The binder covers a mostly hydrophobic surface on the helices of Mediator of RNA polymerase II transcription subunit 22 from Caenorhabditis briggsae. Leucine, isoleucine and phenylalanine side chains run along this surface, with lysines and aspartates among them.

Target sequence: MSGNAQKKAASRSMATKKLIIDEFKRRLRDNIKSLNDNFYHIIQAAKVNPDDNAFKNQTGKMTEFYTIKNEMAVRAQLMVRASDELLRLTTDLKEFLILHDFHFLTHNIKQAESQCEDTLRQQSHLHQALDTDVSNMLFALEEEIADNFFLGH

The starting design is a helical minibinder of 81 residues: DDPEFLQDILEFLREILEEVGGLVPIAKANPAVRKGIKEFLGNLKEIFGILAPYLNPEQQEQLEELADMRQEIYDVIEAAD

Backbone model:
Amino acid sequence: MSGNAQKKAASRSMATKKLIIDEFKRRLRDNIKSLNDNFYHIIQAAKVNPDDNAFKNQTGKMTEFYTIKNEMAVRAQLMVRASDELLRLTTDLKEFLILHDFHFLTHNIKQAESQCEDTLRQQSHLHQALDTDVSNMLFALEEEIADNFFLGH
Amino acid sequence: DDPEFLQDILEFLREILEEVGGLVPIAKANPAVRKGIKEFLGNLKEIFGILAPYLNPEQQEQLEELADMRQEIYDVIEAAD
């Protein structure tokens, strides 16, 4: 119909795509940070740098040793979780692109229709009249079928 | 509109590969992370296949660069045994 509505719809679709890409970027950064931070802490824990303010009820060194091992194990598991999240990110991106593939096909059809409308300016008056007539015929046909009545008779 | 959106996707994929390339030392040190990164790289290869039919020639060249980056990372991780 008019190019205003189509341009507004295309602009809204582009803004939505931007928001989706920004969300993917945030997920990427969060998981990369998690991997790097947990790896750094494992390296620091392996240096046995940490805490002399751990409890010392008996022989605090053995308890401290197991606490450090447990911390490293937890951090390693968080790294695995972050890598699983990265895999999930690519799976979600793949699904998004597959759905966008369907939208690409629909968009190309609408683009071709819009181009035909633009490039057929000489015939646009005939096509506009035809579209109007077809729309009016469909509306009138549905009313005639429903009522089985002809007003102009 | 489509070329700009596809370009944004290619730029994001490049960012992914650059960041994952920085994880190579971690992947060498942690077998579970290494396995996850290999599967991740497999998914990226599939994403490249999904994108390829829609790219113009300039974007096709960018995708080939990304595919080379992906393969280089994969080979380094695989060879690090």
């Amino acid at each position: 119909m008019s190019g205003n509505a189509q341009k507004k719809a295309a602009s809204r679709s582009m803004a939505t795509k931007k928001l989706i890409i920004d969300e993917f970027k945030r997920r990427l950064r969060d998981n990369i940070k998690s991997l790097n931070d947990n790896f750094y802490h494992i390296i620091q824990a392996a240096k046995v740098n940490p805490d002399d303010n751990a409890f010392k009820n008996q022989t605090g060194k053995m308890t401290e040793f197991y606490t450090i091992k447990n911390e490293m194990a937890v951090r390693a598991q968080l790294m695995v979780r972050a890598s699983d999240e990265l895999l999930r990110l690519t799976t979600d991106l793949k699904e998004f692109l597959i759905l966008h593939d369907f939208h690409f096909l629909t968009h190309n059809i609408k683009q071709a229709e819009s181009q035909c409308e633009d490039t057929l300016r000489q015939q646009s008056h005939l096509h506009q009249a035809l579209d109007t007539d077809v729309s009016n015929m469909l509306f009138a046909l549905e009313e005639e079928i429903a009522d089985n009545f002809f007003l102009g008779h | 509109d489509d070329p700009e959106f596809l370009q944004d996707i290619l730029e994001f994929l490049r960012e992914i590969l650059e960041e994952v390339g920085g994880l190579v030392p971690i992947a060498k040190a942690n077998p579970a992370v290494r396995k996850g990164i290999k599967e991740f790289l497999g998914n990226l290869k599939e994403i490249f296949g999904i994108l390829a039919p829609y790219l113009n020639p300039e974007q096709q060249e960018q995708l080939e660069e990304l595919a080379d980056m992906r393969q280089e990372i994969y080979d380094v991780i695989e060879a690090a045994d």

Binder helix 1 lies along the target from K17 to F39, and also reaches target L93, F96, L97 and H100. Binder helix 2 mainly follows the stretch from target M79 to D101. All structures and effects on binding described here are predicted by a model, not measured at the bench. Each variant is compared with its parent, the best design up to that point, and its mutations are carried forward only if it improves on that parent.

F12M/I47W scores far below the starting design. In the parent, binder F12 sits among target F24, K25, L28 and L93, while binder I47 rests against target T90, L93 and K94. The model cannot place the variant reliably, so there are no new contacts to read. Losing an aromatic ring at one position and adding a bulky one at the other could each spoil the fit around target L93, but their effects cannot be separated.

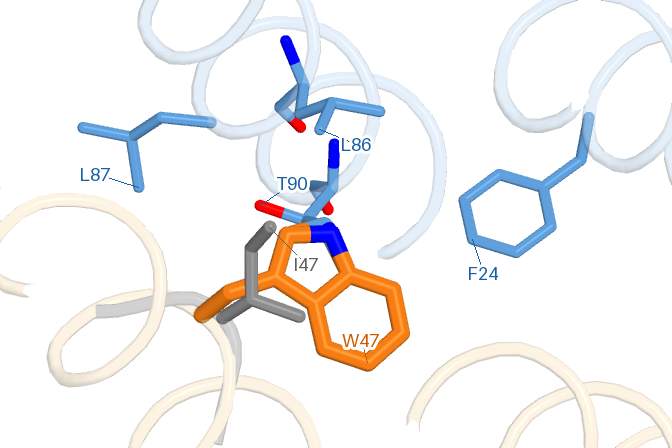
I47W near target F24, L86, L87 and T90, with the parent overlaid on the variant's pose, the old side chain in gray, the new one in orange and target residues in blue. These views use one predicted model apiece and draw its polar contacts as dashes; the discussion ignores those that don't recur across predictions.

L13T is a poorer predicted binder than the parent. Binder L13, on helix 1, only grazes target L93, and threonine makes no lasting contact. Elsewhere, binder N43 and L44 stop packing against target T90. The cost may be indirect, since a small, polar, β-branched residue could support the binder's helices less well than leucine.

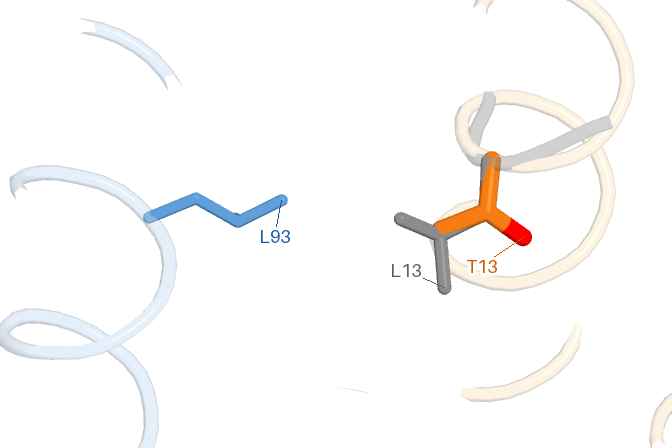
L13T beside target L93.

E65D is predicted to be harmless, though no improvement. The position lies on binder helix 3, and neither acid holds a contact with the target. A few contacts shift elsewhere, but keeping the same charge away from the interface plausibly changes little.

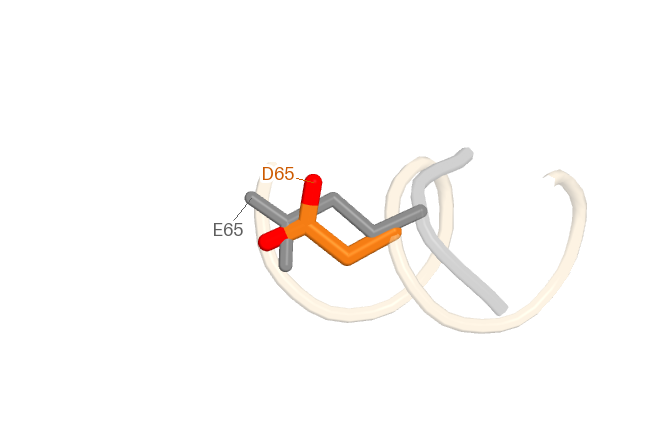
E65D, with no target residue near enough to be drawn.

With N43E, predicted binding stays about the same. Binder N43, on helix 2, hydrogen bonds to target T90 and T91 and lies against T90. Glutamate gives these up for a salt bridge to target K94, so one polar interaction appears to compensate for another.

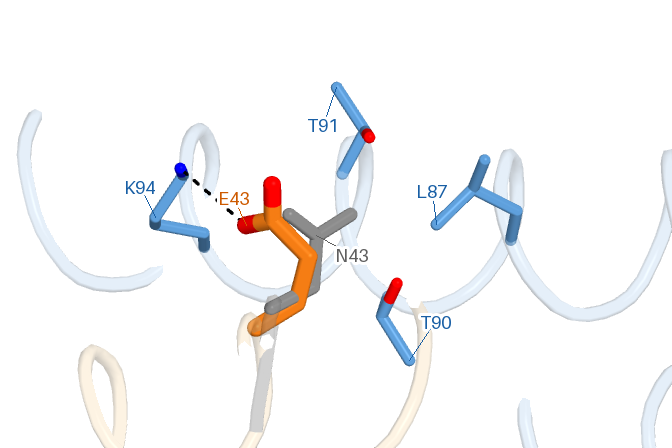
N43E with target L87, T90, T91 and K94.

I16V scores level with the parent. Both side chains reach from binder helix 1 to target L28. Valine is a carbon smaller but still branched and nonpolar, which seems sufficient against this leucine.

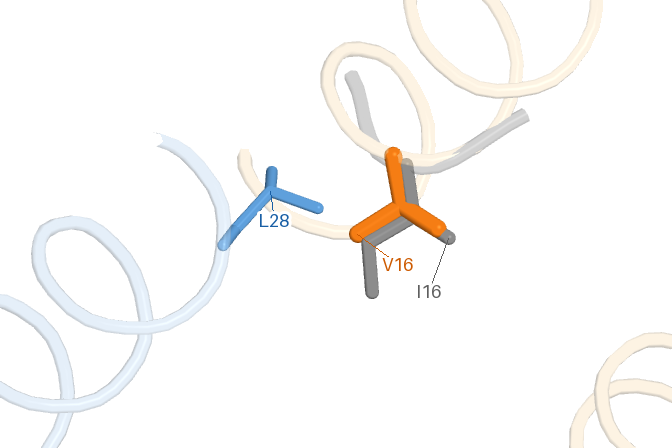
I16V next to target L28.

D1S is far more likely to bind, by the model, and becomes the new parent. The aspartate in the binder's N-terminal loop has no stable partner, whereas serine rests on target F104, and binder F5 gains contact with target L97. In the L13T and N43E variants, binder D1 comes close to the like charge of target D101. Removing that repulsion may let this end of the binder settle onto the target.

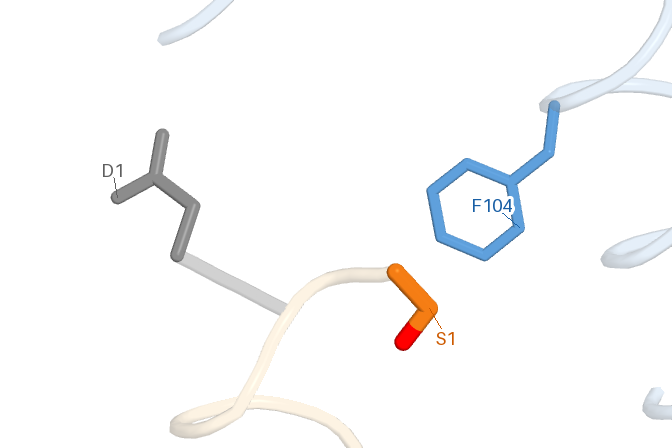
D1S and target F104, with the parent overlaid on the variant's pose.

E39M/E46F is predicted to be harmful. On binder helix 2, methionine touches target L87 just as E39 does. Phenylalanine lies against target K94 but cannot form the salt bridge that binder E46 makes with it. The lost charge pair is a plausible cause, although this variant does not isolate either mutation.

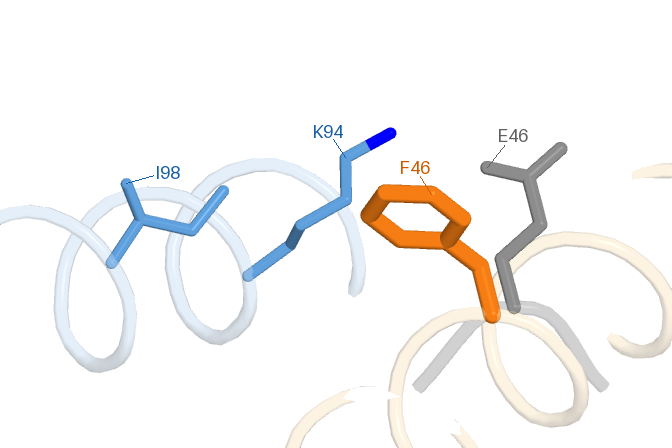
E46F with target K94 and I98.

For F12E/L23Y, predicted binding is much weaker. In the parent's helix 1, F12 contacts target F24, K25 and L93, and L23 contacts target I32 and L35. The variant yields no trustworthy arrangement of the two chains. A charge in the first, largely nonpolar site and a larger ring in the second are both reasonable suspects.

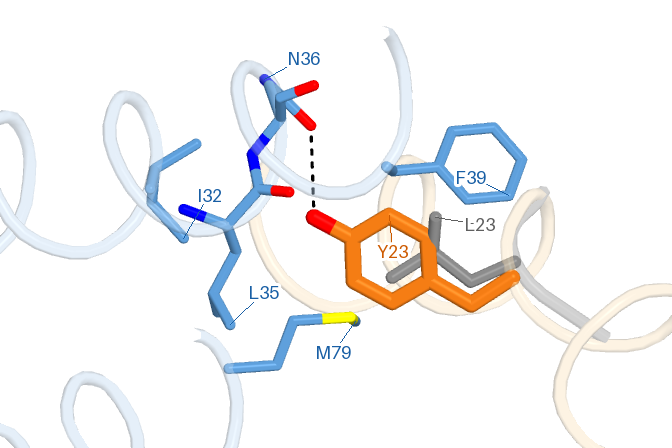
L23Y among target I32, L35, N36, F39 and M79, with the parent overlaid on the variant's pose.

E39G makes little difference to the prediction and is not kept at this point. Binder E39 leans on target L87, which glycine hardly reaches. That side-chain contact therefore appears dispensable.

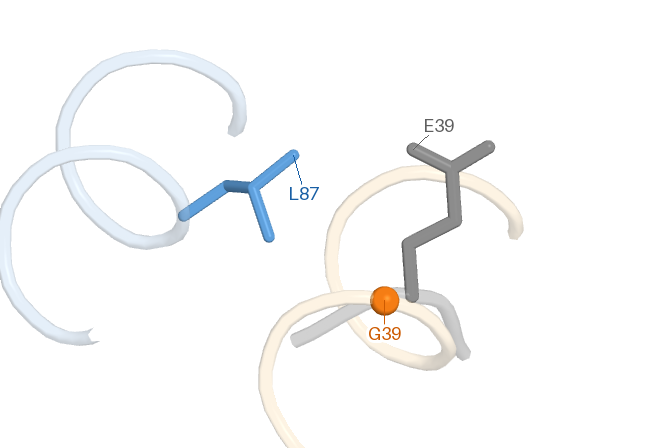
E39G beside target L87.

D8L scores above the parent and is carried forward alongside D1S. Binder D8, on helix 1, only brushes target K18 and I21, while leucine packs against target M14. The benefit may come from this added nonpolar contact, and perhaps from replacing aspartate, which is poorly suited to the middle of a helix.

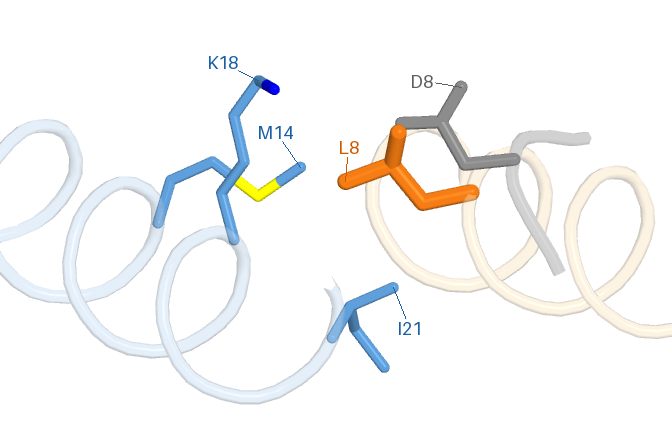
D8L with target M14, K18 and I21.

I26S/I47Y is a much poorer predicted binder. Binder I26, late in helix 1, fits against target L35 and F39, and the small, polar serine scarcely meets them. Tyrosine at binder position 47 keeps the contacts with target L93 and K94 and adds L97, but binder F5 and I9 lose their hold on that same leucine. The cause could be lost hydrophobic cover at position 26, crowding at position 47, or both.

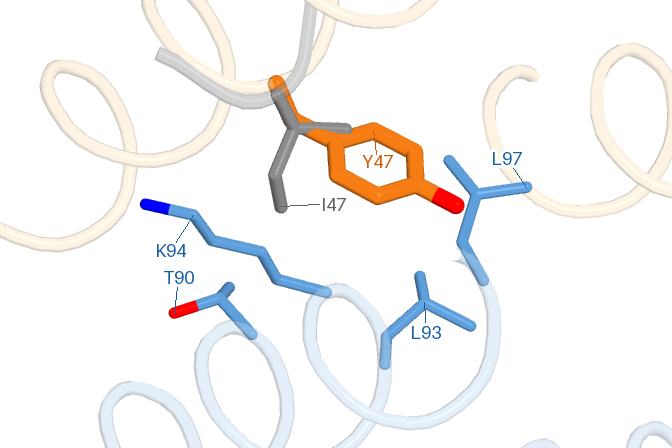
I47Y among target T90, L93, K94 and L97.

By the model, E15F/E46L is less likely to bind than the parent. Binder E15, on helix 1, touches target L28 and forms a salt bridge with R29, while binder E46 pairs with target K94. Phenylalanine spreads over target K25, L28 and R29, and leucine finds no consistent partner. The added nonpolar contact apparently fails to make up for the lost salt bridges, though the share of each mutation is unknown.

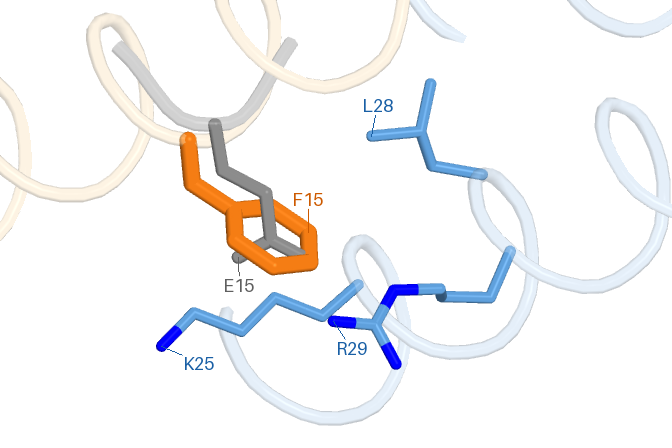
E15F with target K25, L28 and R29.

L8E/V33I scores about even with the parent. At binder position 8, contact with target M14 gives way to packing on I21 and salt bridges to K18 and K25, close to the like charge of target D22. At position 33 on binder helix 2, isoleucine keeps target M79 and trades L35 and S83 for V80. Each exchange may be neutral, or the two may offset one another.

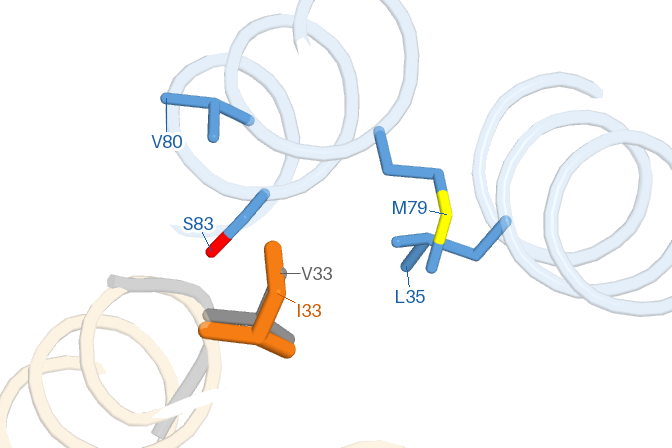
V33I with target L35, M79, V80 and S83.

I16W is predicted to be very harmful. Tryptophan retains the isoleucine's contact with target L28 and extends to L89 and T90. Meanwhile, binder F5 and I9 lose target L97, and I9 also loses target I21. Since valine is tolerated here, the likely problem is bulk: the large ring may wedge the start of helix 1 out of position.

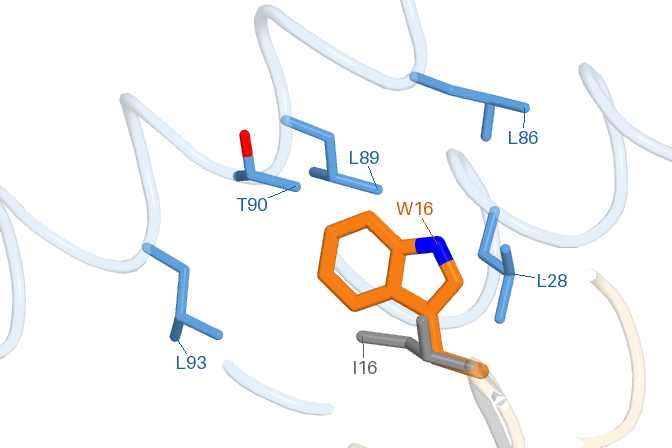
I16W among target L28, L86, L89, T90 and L93.

G36R/E39G scores slightly above the parent and takes its place. Binder G36, on helix 2, has no regular contact with the target, whereas arginine lies along target S83 and D84 and forms a salt bridge with D84. Glycine at position 39 again largely gives up target L87. Because E39G alone is neutral in an earlier parent, the arginine is the more likely source of this small gain.

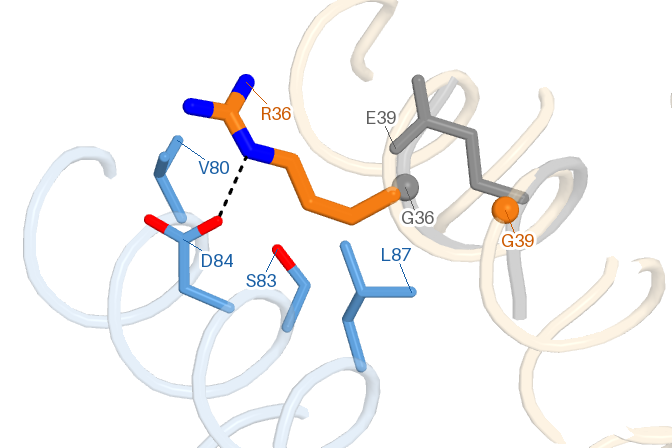
G36R/E39G with target V80, S83, D84 and L87.

L8V leaves predicted binding essentially unchanged. In the current parent, binder L8 rests on target K18 and I21, and valine keeps only I21. Leucine, glutamate and valine all pack against the target from this position while aspartate barely does, which suggests that making some contact matters more than the exact side chain.

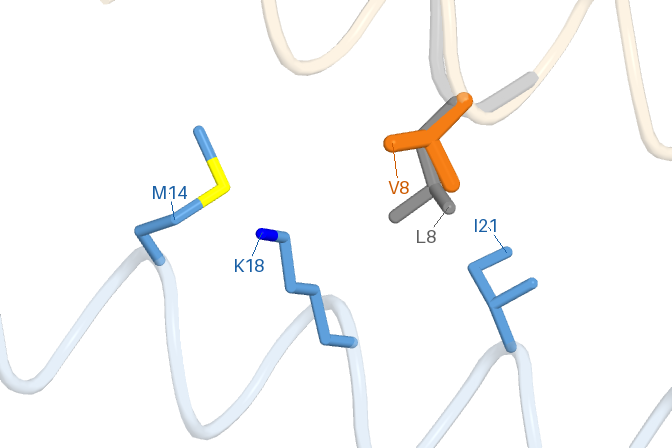
L8V with target M14, K18 and I21.

Y54F is about as likely to bind as the parent, by the model. Binder Y54, late in helix 2, lies against target D101 and F104 and hydrogen bonds to D101. Phenylalanine preserves the packing without the hydrogen bond, so the hydroxyl seems to add little.

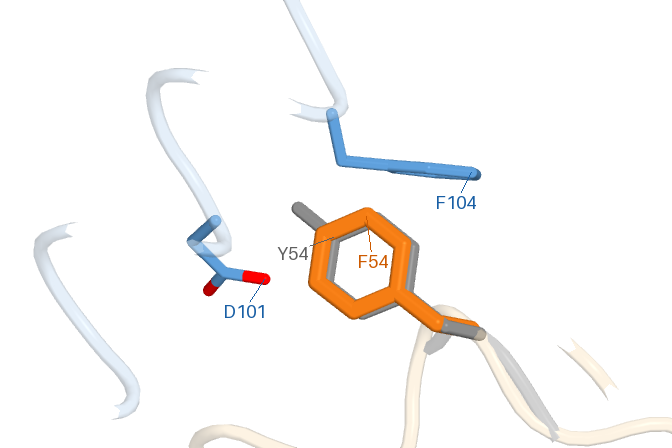
Y54F beside target D101 and F104.

F40H is predicted to be neutral. Binder F40, on helix 2, covers target L86, L87 and T90. Histidine stays against L86 and T90 and adds hydrogen bonds to T90 and the backbone of L86. These polar partners may compensate for the smaller, less hydrophobic ring.

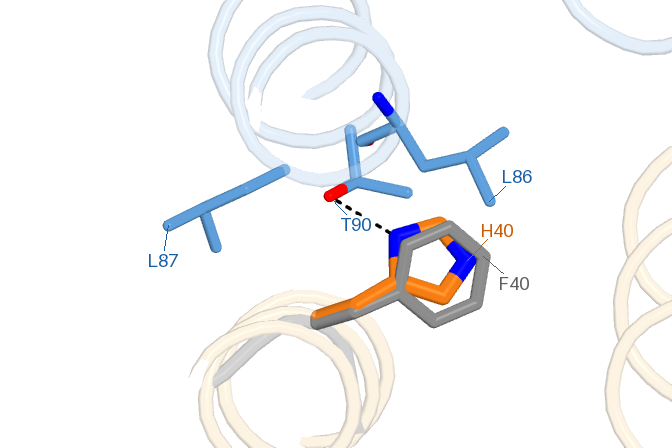
F40H with target L86, L87 and T90.

I50S scores on a par with the parent. Binder I50, on helix 2, touches target K94 and I98, and serine keeps neither contact. The contacts do not clearly explain why this loss is tolerated.

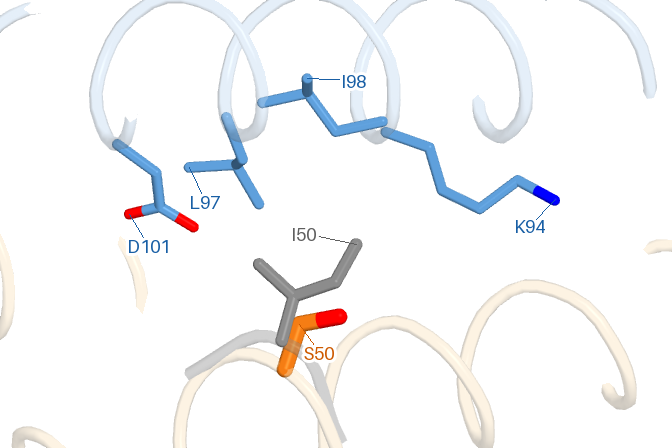
I50S with target K94, L97, I98 and D101.

The best design overall carries D1S/D8L/G36R/E39G. It scores far above the starting design, and its interface is predicted with confidence.

Final sequence: SDPEFLQLILEFLREILEEVGGLVPIAKANPAVRKRIKGFLGNLKEIFGILAPYLNPEQQEQLEELADMRQEIYDVIEAAD

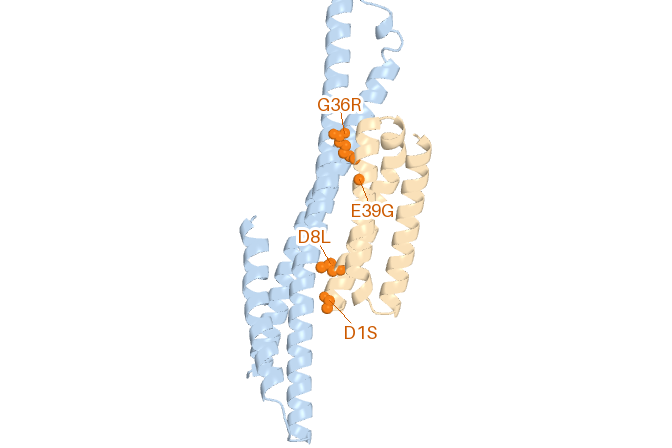
The whole final complex, with the target in pale blue, the binder in pale orange and the side chains that differ from the start as orange spheres.

Against this target, the predictions favor a closely fitted hydrophobic face on two binder helices. On helix 1, F5, I9, F12, I16, L23 and I26 follow the target surface from M14 to F39. On helix 2, V33, F40, L44, I47, L51 and Y54 follow it from M79 to F104. Binder position 16 suits a compact aliphatic residue such as isoleucine or valine, and tryptophan should be avoided there. F12, L23, I26 and I47 are safest left alone: every variant that changes them scores far lower, although they are only changed in pairs. Position 40 accepts phenylalanine or histidine, and position 54 tyrosine or phenylalanine.

Around that face, the predictions strongly favor serine over aspartate at binder position 1, near target D101 and F104. At position 8 they prefer a side chain that packs on the target, such as leucine or valine, to aspartate. Arginine at position 36, opposite target D84, probably helps a little. Binder E15 and E46 can pair with target R29 and K94, and the double mutants that make one or both hydrophobic score lower, so these charges are worth keeping. Binder positions 39, 43, 50 and 65 tolerate the single mutations tried. Overall, the predictions favor matching the target's charges at the edges of the interface while avoiding extra bulk or buried charge in its nonpolar center.